A minibinder against cyanobacterial DNA polymerase subunit beta

Target, DNA polymerase subunit beta from Cyanobacteriota (possibly a single domain): MEEQVGLTQVASTQSVDEILQERLGVDRSTISGLCERFGIVEMGLFGSVLREDFRVAGDAPSDVDVLVEFGPEHRMTWQSWQELNGALSELFGRRVDVVQKQLLENPYRRSNILKTHRVIYG

Starting binder: MKKEELEEALEILERIIKEARKYSEYFQSLLVLRQMLSDLLRNEDPDEEEAEDILEAIREAKEMWSEIDPELGELFDELERVYEKYENQ

Predicted structure:
């Protein structure tokens, strides 16, 4: 459940490209290659990575929240799920919380994520 | 016959998901497992690799969740037992 009714809700003024480069140290070509490998047709960022309260470094760096959508022919296996989580964590250099758009059940969380997310692939 | 065990396993997993909502760690993996079980229930000709993949997932989730919440570990024990009845038929 989303417990971060934050003390700061201030969105970052950075562009998506600035967030990717400056906060995460990743580029779009690497993201595109990963998405193609795993059958992802759309990936977006949401949560604190898009806000001023994102902790880039230190004792407790913030997790990165990603929203993914798989293609209609995609079949998830347990191994491929674990591989995706590992690849994203390695790519972003921190814990990544992978949320599937098709599996969002809580209507308040779903509405907030869809309203605020920023597409990085697709 | 086989569908009854899968339906029971899915019911147990729904109970696990309901109790696990208060934990953020590994919760998305439970949703993946639910989707895999649901897909298996709908599949009229499941292959053996799909069924074995799900059993591995249940056992890995049990190990993780038993350390987080022993009551959830007990629900995973039940899930594993019911699912093994399906796979052993």
């Amino acid at each position: 459940m989303e417990e971060q009714v934050g003390l700061t809700q201030v969105a970052s003024t950075q562009s998506v490209d600035e967030i990717l480069q400056e906060r995460l140290g990743v580029d779009r070509s690497t993201i595109s290659g990963l998405c193609e490998r795993f059958g992802i047709v759309e990936m977006g960022l949401f949560g604190s990575v898009l806000r001023e309260d994102f902790r880039v470094a230190g004792d407790a760096p913030s997790d990165v929240d990603v929203l993914v959508e798989f293609g209609p022919e995609h079949r998830m296996t347990w191994q491929s799920w674990q591989e995706l989580n590992g690849a994203l964590s390695e790519l972003f250099g921190r814990r990544v919380d992978v949320v599937q758009k098709q599996l969002l059940e809580n209507p308040y969380r779903r509405s907030n994520i869809l309203k605020t997310h920023r597409v990085i692939y697709g | 016959m086989k569908k009854e065990e899968l339906e029971e396993a899915l019911e147990i997993l729904e109970r696990i998901i309901k109790e696990a909502r208060k934990y953020s760690e590994y919760f998305q993996s439970l949703l993946v497992l639910r989707q895999m079980l649901s897909d298996l229930l709908r599949n009229e000709d499941p292959d053996e690799e799909e069924a074995e993949d799900i059993l591995e997932a249940i056992r890995e989730a049990k190990e993780m969740w038993s350390e987080i919440d022993p009551e959830l570990g007990e629900l995973f024990d039940e899930l594993e037992r019911v699912y093994e009845k399906y796979e052993n038929q």

All structures and effects on binding described here were predicted by computer, not measured in the laboratory.

1. With L31W, the binder was predicted to fall far short of the starting design, which served as the first baseline. L31, on the binder's second helix, had packed against the target's L103. With tryptophan there, no reliable bound arrangement emerged. The indole may have been too bulky for a site that accommodated leucine.

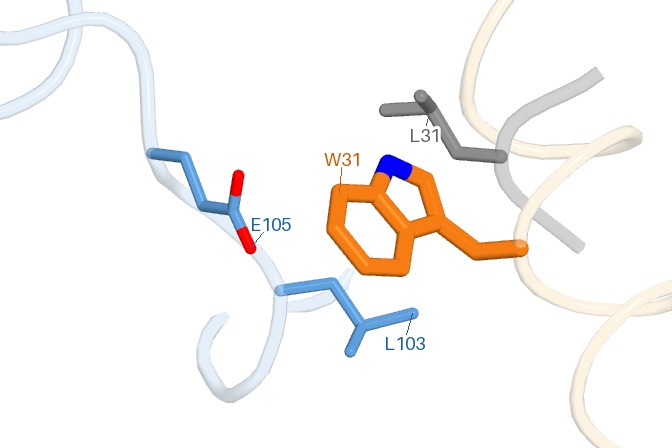
L31W beside target L103 and E105, with the old side chain gray, the new one orange and target residues blue. Throughout, dashed lines are the polar contacts of just the one model drawn; the text follows the consensus of the predictions, so the two can differ.

2. Swapped into the baseline, D53S impaired predicted binding. D53, on the third helix, had packed against target W78 and hydrogen-bonded to its backbone. Serine made no lasting contact, and binder M36 also lost its packing on target T77. A carboxylate is a good acceptor for exposed backbone amides near the start of a helix, a job for which serine was probably too short.

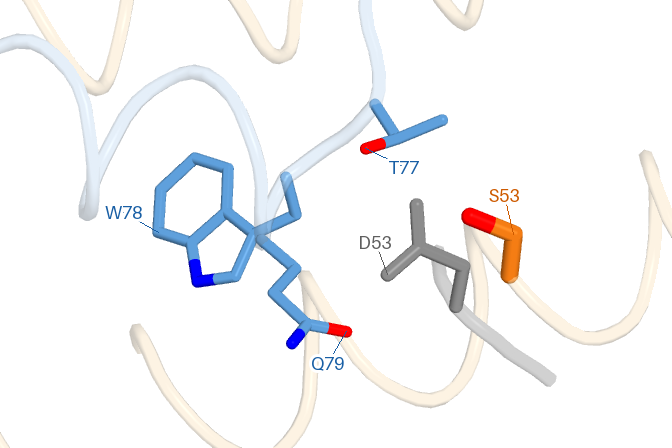
D53S with target T77, W78 and Q79.

3. For the candidate carrying A61I, modelled association was favored over the baseline. The alanine, on the third helix, had made no stable contact, whereas isoleucine reached target W78. Binder E60 and M64 also came to pack on that tryptophan and E60 hydrogen-bonded to target Q82, although binder V32 lost touch with W78. The larger hydrophobic side chain seemed to complete a cradle around the indole. A61I was carried forward.

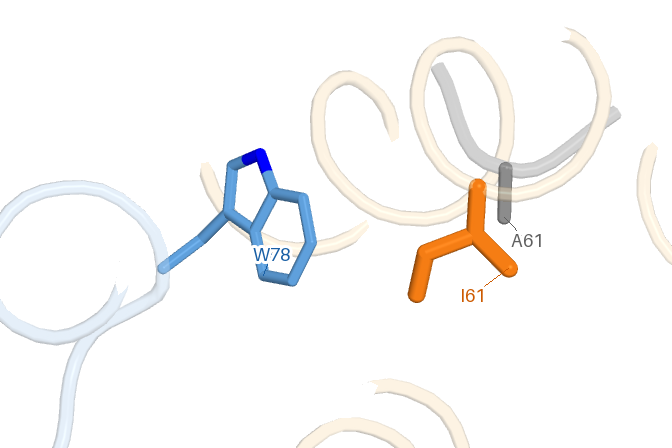
A61I with target W78.

4. Next came N43E with A57G, which together improved predicted binding. In a binder loop, E43 formed a salt bridge with target R75, where asparagine had made no steady contact. On the third helix, glycine gave up most of alanine's packing on target W78. Meanwhile binder L33 gained contact with W78 and D53 bonded to the backbone of target Q79, while the E60 bond to Q82 and the M64 packing disappeared. The charge pair may have helped, or removing a methyl may have let the indole settle differently; the two could not be separated. Both edits entered the baseline.

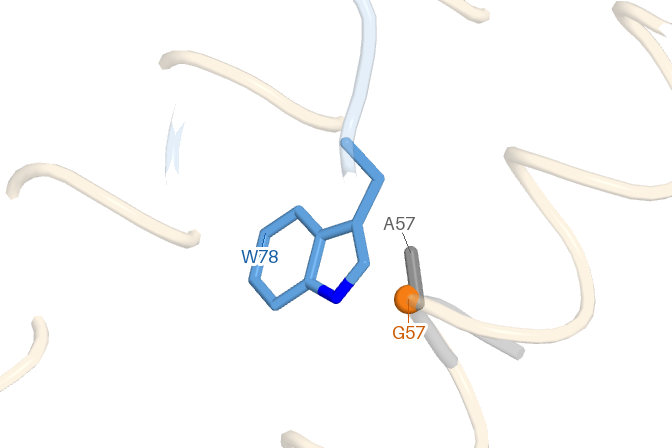
A57G with target W78.

5. Modelling R21K, S29W and M36E together suggested much poorer binding. On the first helix, lysine lost the arginine's salt bridge to target E105. On the second, S29 had packed on target W78 and hydrogen-bonded to W81; tryptophan spread across W78, W81, Q82 and N85 but lacked that bond. E36 kept target T77 and exchanged methionine's packing on W78 for a backbone hydrogen bond, while binder D53 lost its own bond to that backbone. Crowding at 29 or a charge in the hydrophobic site at 36 could have outweighed the new contacts.

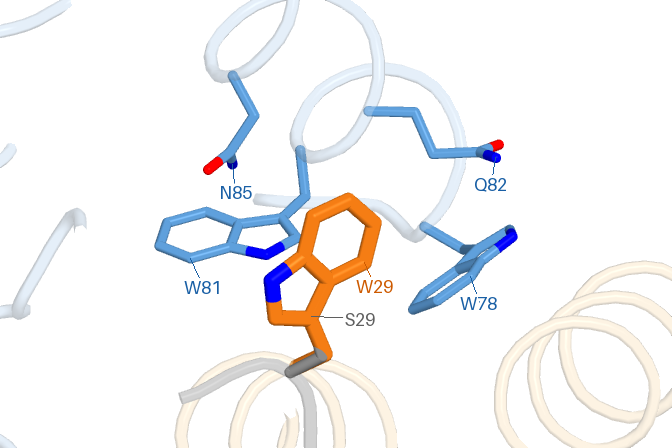
S29W with target W78, W81, Q82 and N85.

6. Where Q28E was made, computed affinity was preserved. Glutamate, on the second helix, packed against target W81 and V99 as the similarly shaped glutamine had, and added a salt bridge to target R109. The cost of stripping water from the charges may have cancelled the benefit of pairing them. The baseline stayed as it was.

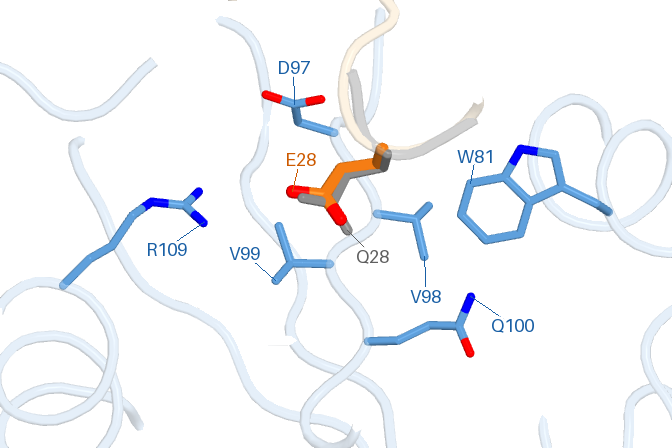
Q28E with target W81, D97, V98, V99, Q100 and R109.

7. The candidate combining R34E, E43F and D53A was predicted to underperform the baseline by a wide margin. Reversing the charge at 34, on the second helix, turned a salt bridge with target E105 into a likely repulsion. F43 lost the bridge to target R75 and found no other partner. A53 could not hydrogen-bond to the backbone of target W78 and Q79, and only grazed W78. Each loss was a plausible contributor, though only position 53 had also been tested alone.

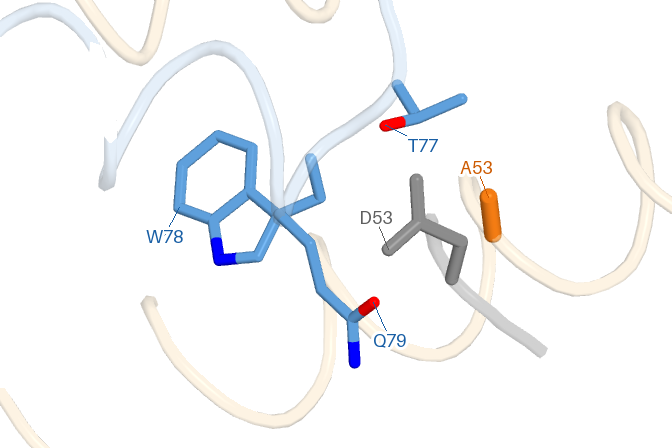
D53A with target T77, W78 and Q79.

8. Introduced together, R21E and E56Q did not appreciably alter predicted binding. E21 lost the salt bridge to target E105, and position 56, on the third helix, merely brushed target W78 with either side chain. Unless the edits offset each other, the R21 bridge was dispensable, which also made R21K an unlikely cause of the drop in candidate 5. Neither edit was kept.

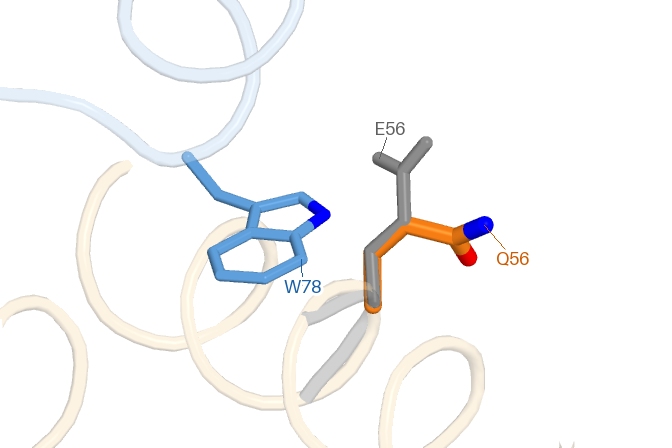
E56Q with target W78.

9. For the binder carrying L33K and E56R, modelled association was strongly disfavored. L33, on the second helix, had packed on target W78, and E56 had lain at the edge of the same residue. No convincing complex was obtained, so there were no new contacts to interpret. Replacing a leucine with a charge beside the indole was a reasonable suspect, but arginine at 56 could also have interfered.

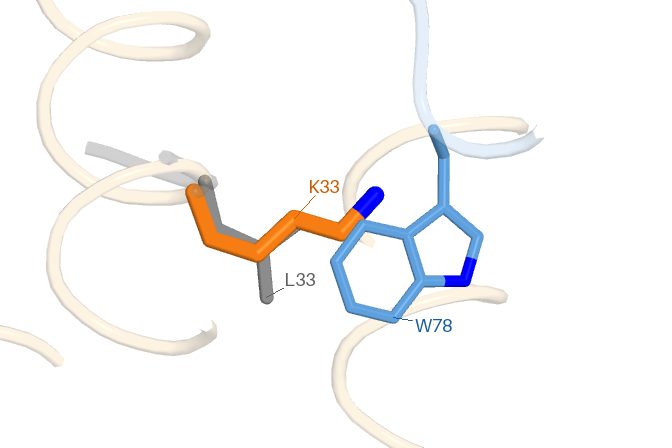
L33K with target W78.

10. E25I left expected binding about where it was. In the loop before the binder's second helix, glutamate had only skimmed target R95, and isoleucine packed against it. A hydrophobic contact with a flexible, charged side chain apparently offered little, and the edit was not adopted.

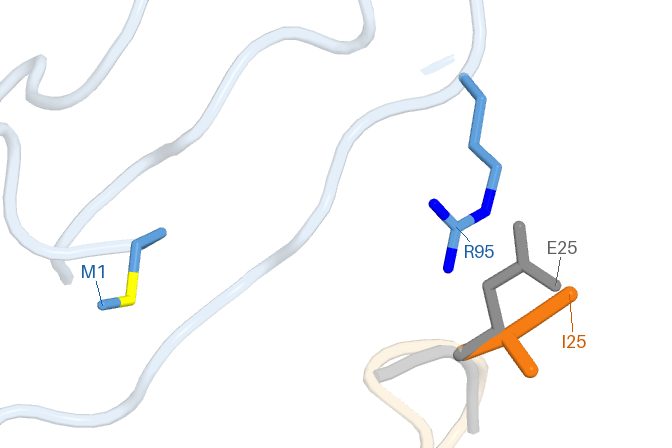
E25I with target M1 and R95.

11. Modelling Q28N with V32M suggested essentially unchanged binding. The shorter N28 left target W81, kept V99, and gained packing on V98 along with hydrogen bonds to D97 and the V98 backbone. One turn along the second helix, M32 retained valine's contact with W81 and extended to target M76. These gains may have merely balanced what was given up, and the baseline stood.

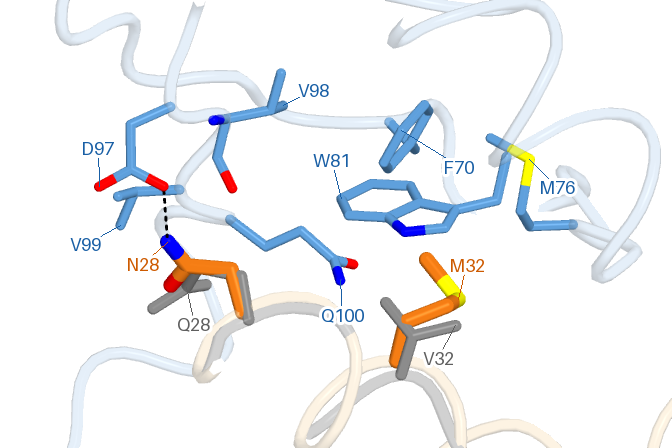
Q28N and V32M with target F70, M76, W81, D97, V98, V99 and Q100.

12. Where Q28E, M36L and D39Q were made together on the second helix, predicted affinity climbed. L36 kept methionine's packing on target T77 and W78 and added M76. Binder V32 gained M76 and W78, and Q35 also settled against M76. E28 packed only on target V99, without the R109 bridge seen earlier, while Q39 stayed marginal, near target R75 and M76. Since Q28E alone had been neutral, closer hydrophobic packing around M76 was the most appealing explanation, although M36L was never isolated. All three edits joined the baseline.

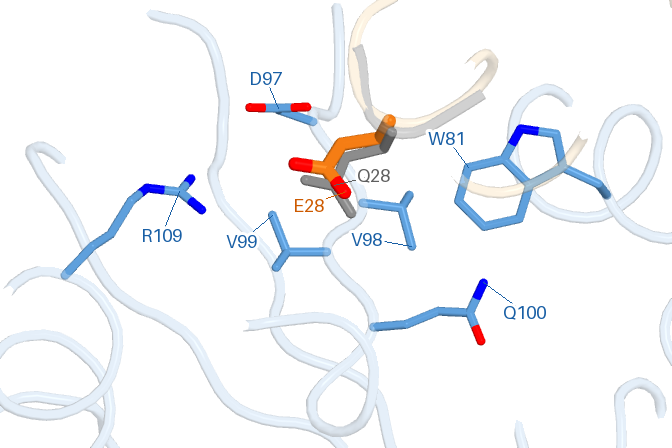
Q28E with target W81, D97, V98, V99, Q100 and R109.

13. With E7R, the binder was predicted to perform like the baseline. Neither side chain at this first-helix position engaged the target, so the charge reversal presumably had little to act on. It was not retained.

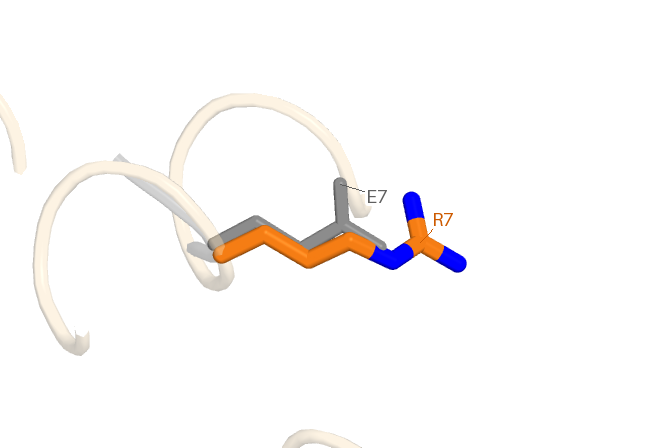
E7R, with no target residue near enough to be drawn.

14. Added to the baseline, E19L, R21E and Q35E weakened computed binding. Position 19, on the first helix, made no steady contact either way. R21 no longer held the target in this baseline, and E21 only approached target N106. Q35, however, had packed on target M76 and hydrogen-bonded to Q100. Glutamate lost both interactions, just brushing L103, and binder V32 came away from M76 and W78. This pointed toward Q35E, which removed a hydrogen-bond donor and put a charge beside a hydrophobic patch, though the other edits could not be excluded.

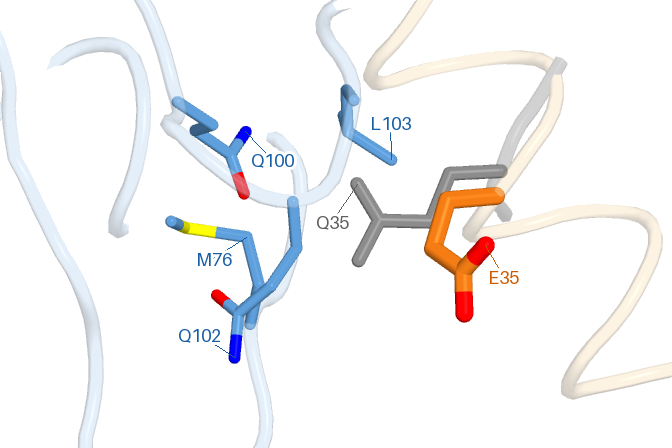
Q35E with target M76, Q100, Q102 and L103.

15. For the candidate carrying Y26N, D45N and D69S, modelled association was on par with the baseline. All three lay in binder loops. Position 26 made only glancing contact with target R95 before and after, and the others had no stable partner, consistent with the lack of effect. None was carried forward.

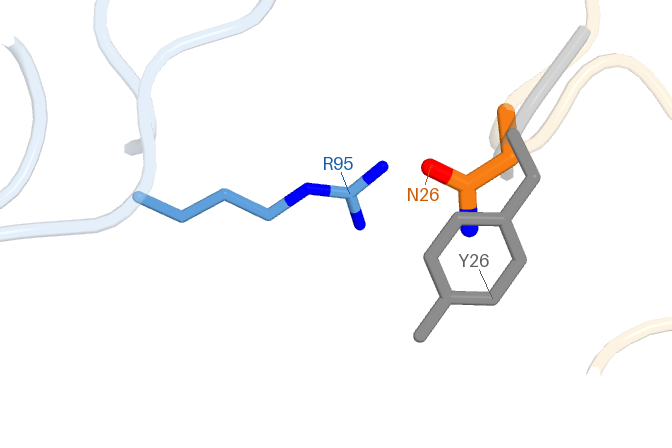
Y26N with target R95.

16. E25V made little difference to predicted binding. In this baseline E25 formed a salt bridge with target R95, which valine scarcely reached. Taken with E25I, this suggested that the loop position contributed little through either charge or packing. The glutamate stayed.

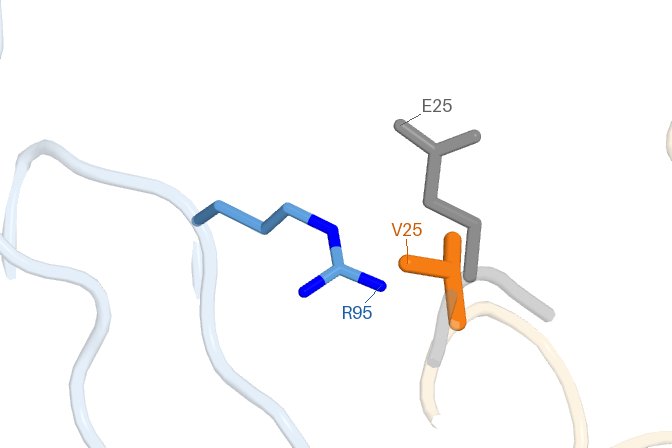
E25V with target R95.

17. Modelling S29L, L33I and E50W together suggested poorer binding. L29 still packed on target W78 but could not make serine's hydrogen bond to W81. I33 touched W78, which L33 no longer did in this baseline. On the third helix, W50 replaced a salt bridge to target R75 with packing. Binder Q39 gained a bond to the backbone of target M76, but E43 lost its bridge to R75 and V32 lost M76. Trading polar interactions for hydrophobic bulk seemed unprofitable here, though no single edit could be blamed.

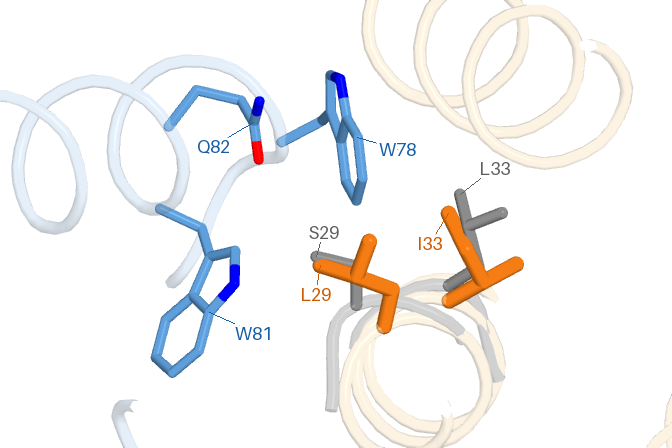
S29L and L33I with target W78, W81 and Q82.

The best design overall was candidate 12, which carried Q28E, M36L, D39Q, N43E, A57G and A61I. It had a confidently modelled interface and was predicted to bind far better than the starting design.

Final binder: MKKEELEEALEILERIIKEARKYSEYFESLLVLRQLLSQLLREEDPDEEEAEDILEGIREIKEMWSEIDPELGELFDELERVYEKYENQ

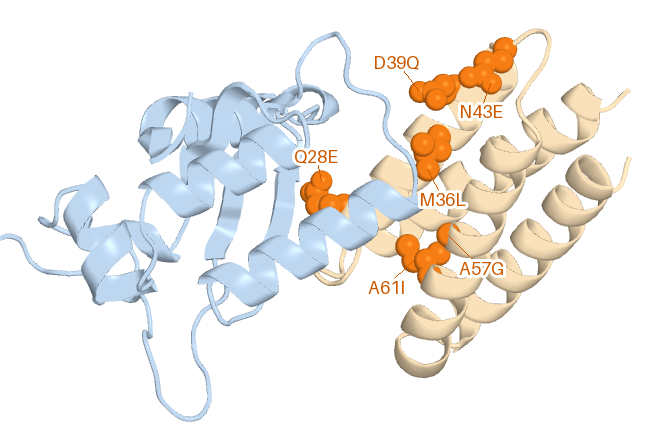
The final complex, with the target pale blue, the binder pale orange and side chains that differ from the start as orange spheres.

The predictions favored a binder that enclosed target W78 and covered neighboring M76 and W81 with moderately sized aliphatic side chains: V32, L36 and I61, with E60 also packing on and hydrogen-bonding to W78. Among the polar contacts, D53 against the backbone of target W78 and Q79 had the clearest support. Evidence from combined edits also favored a small hydrogen-bonding serine at 29 for target W81, a neutral glutamine at 35 for M76 and Q100, arginine at 34 opposite E105, and glutamates at 43 and 50 around R75. Binder positions 7, 25 and 28 tolerated the substitutions tried. The predictions argued against tryptophan at 31 and shortening D53 and, less directly, against bulk at 29, charges at 33, 35 or 36, and an acid facing target E105 from position 34.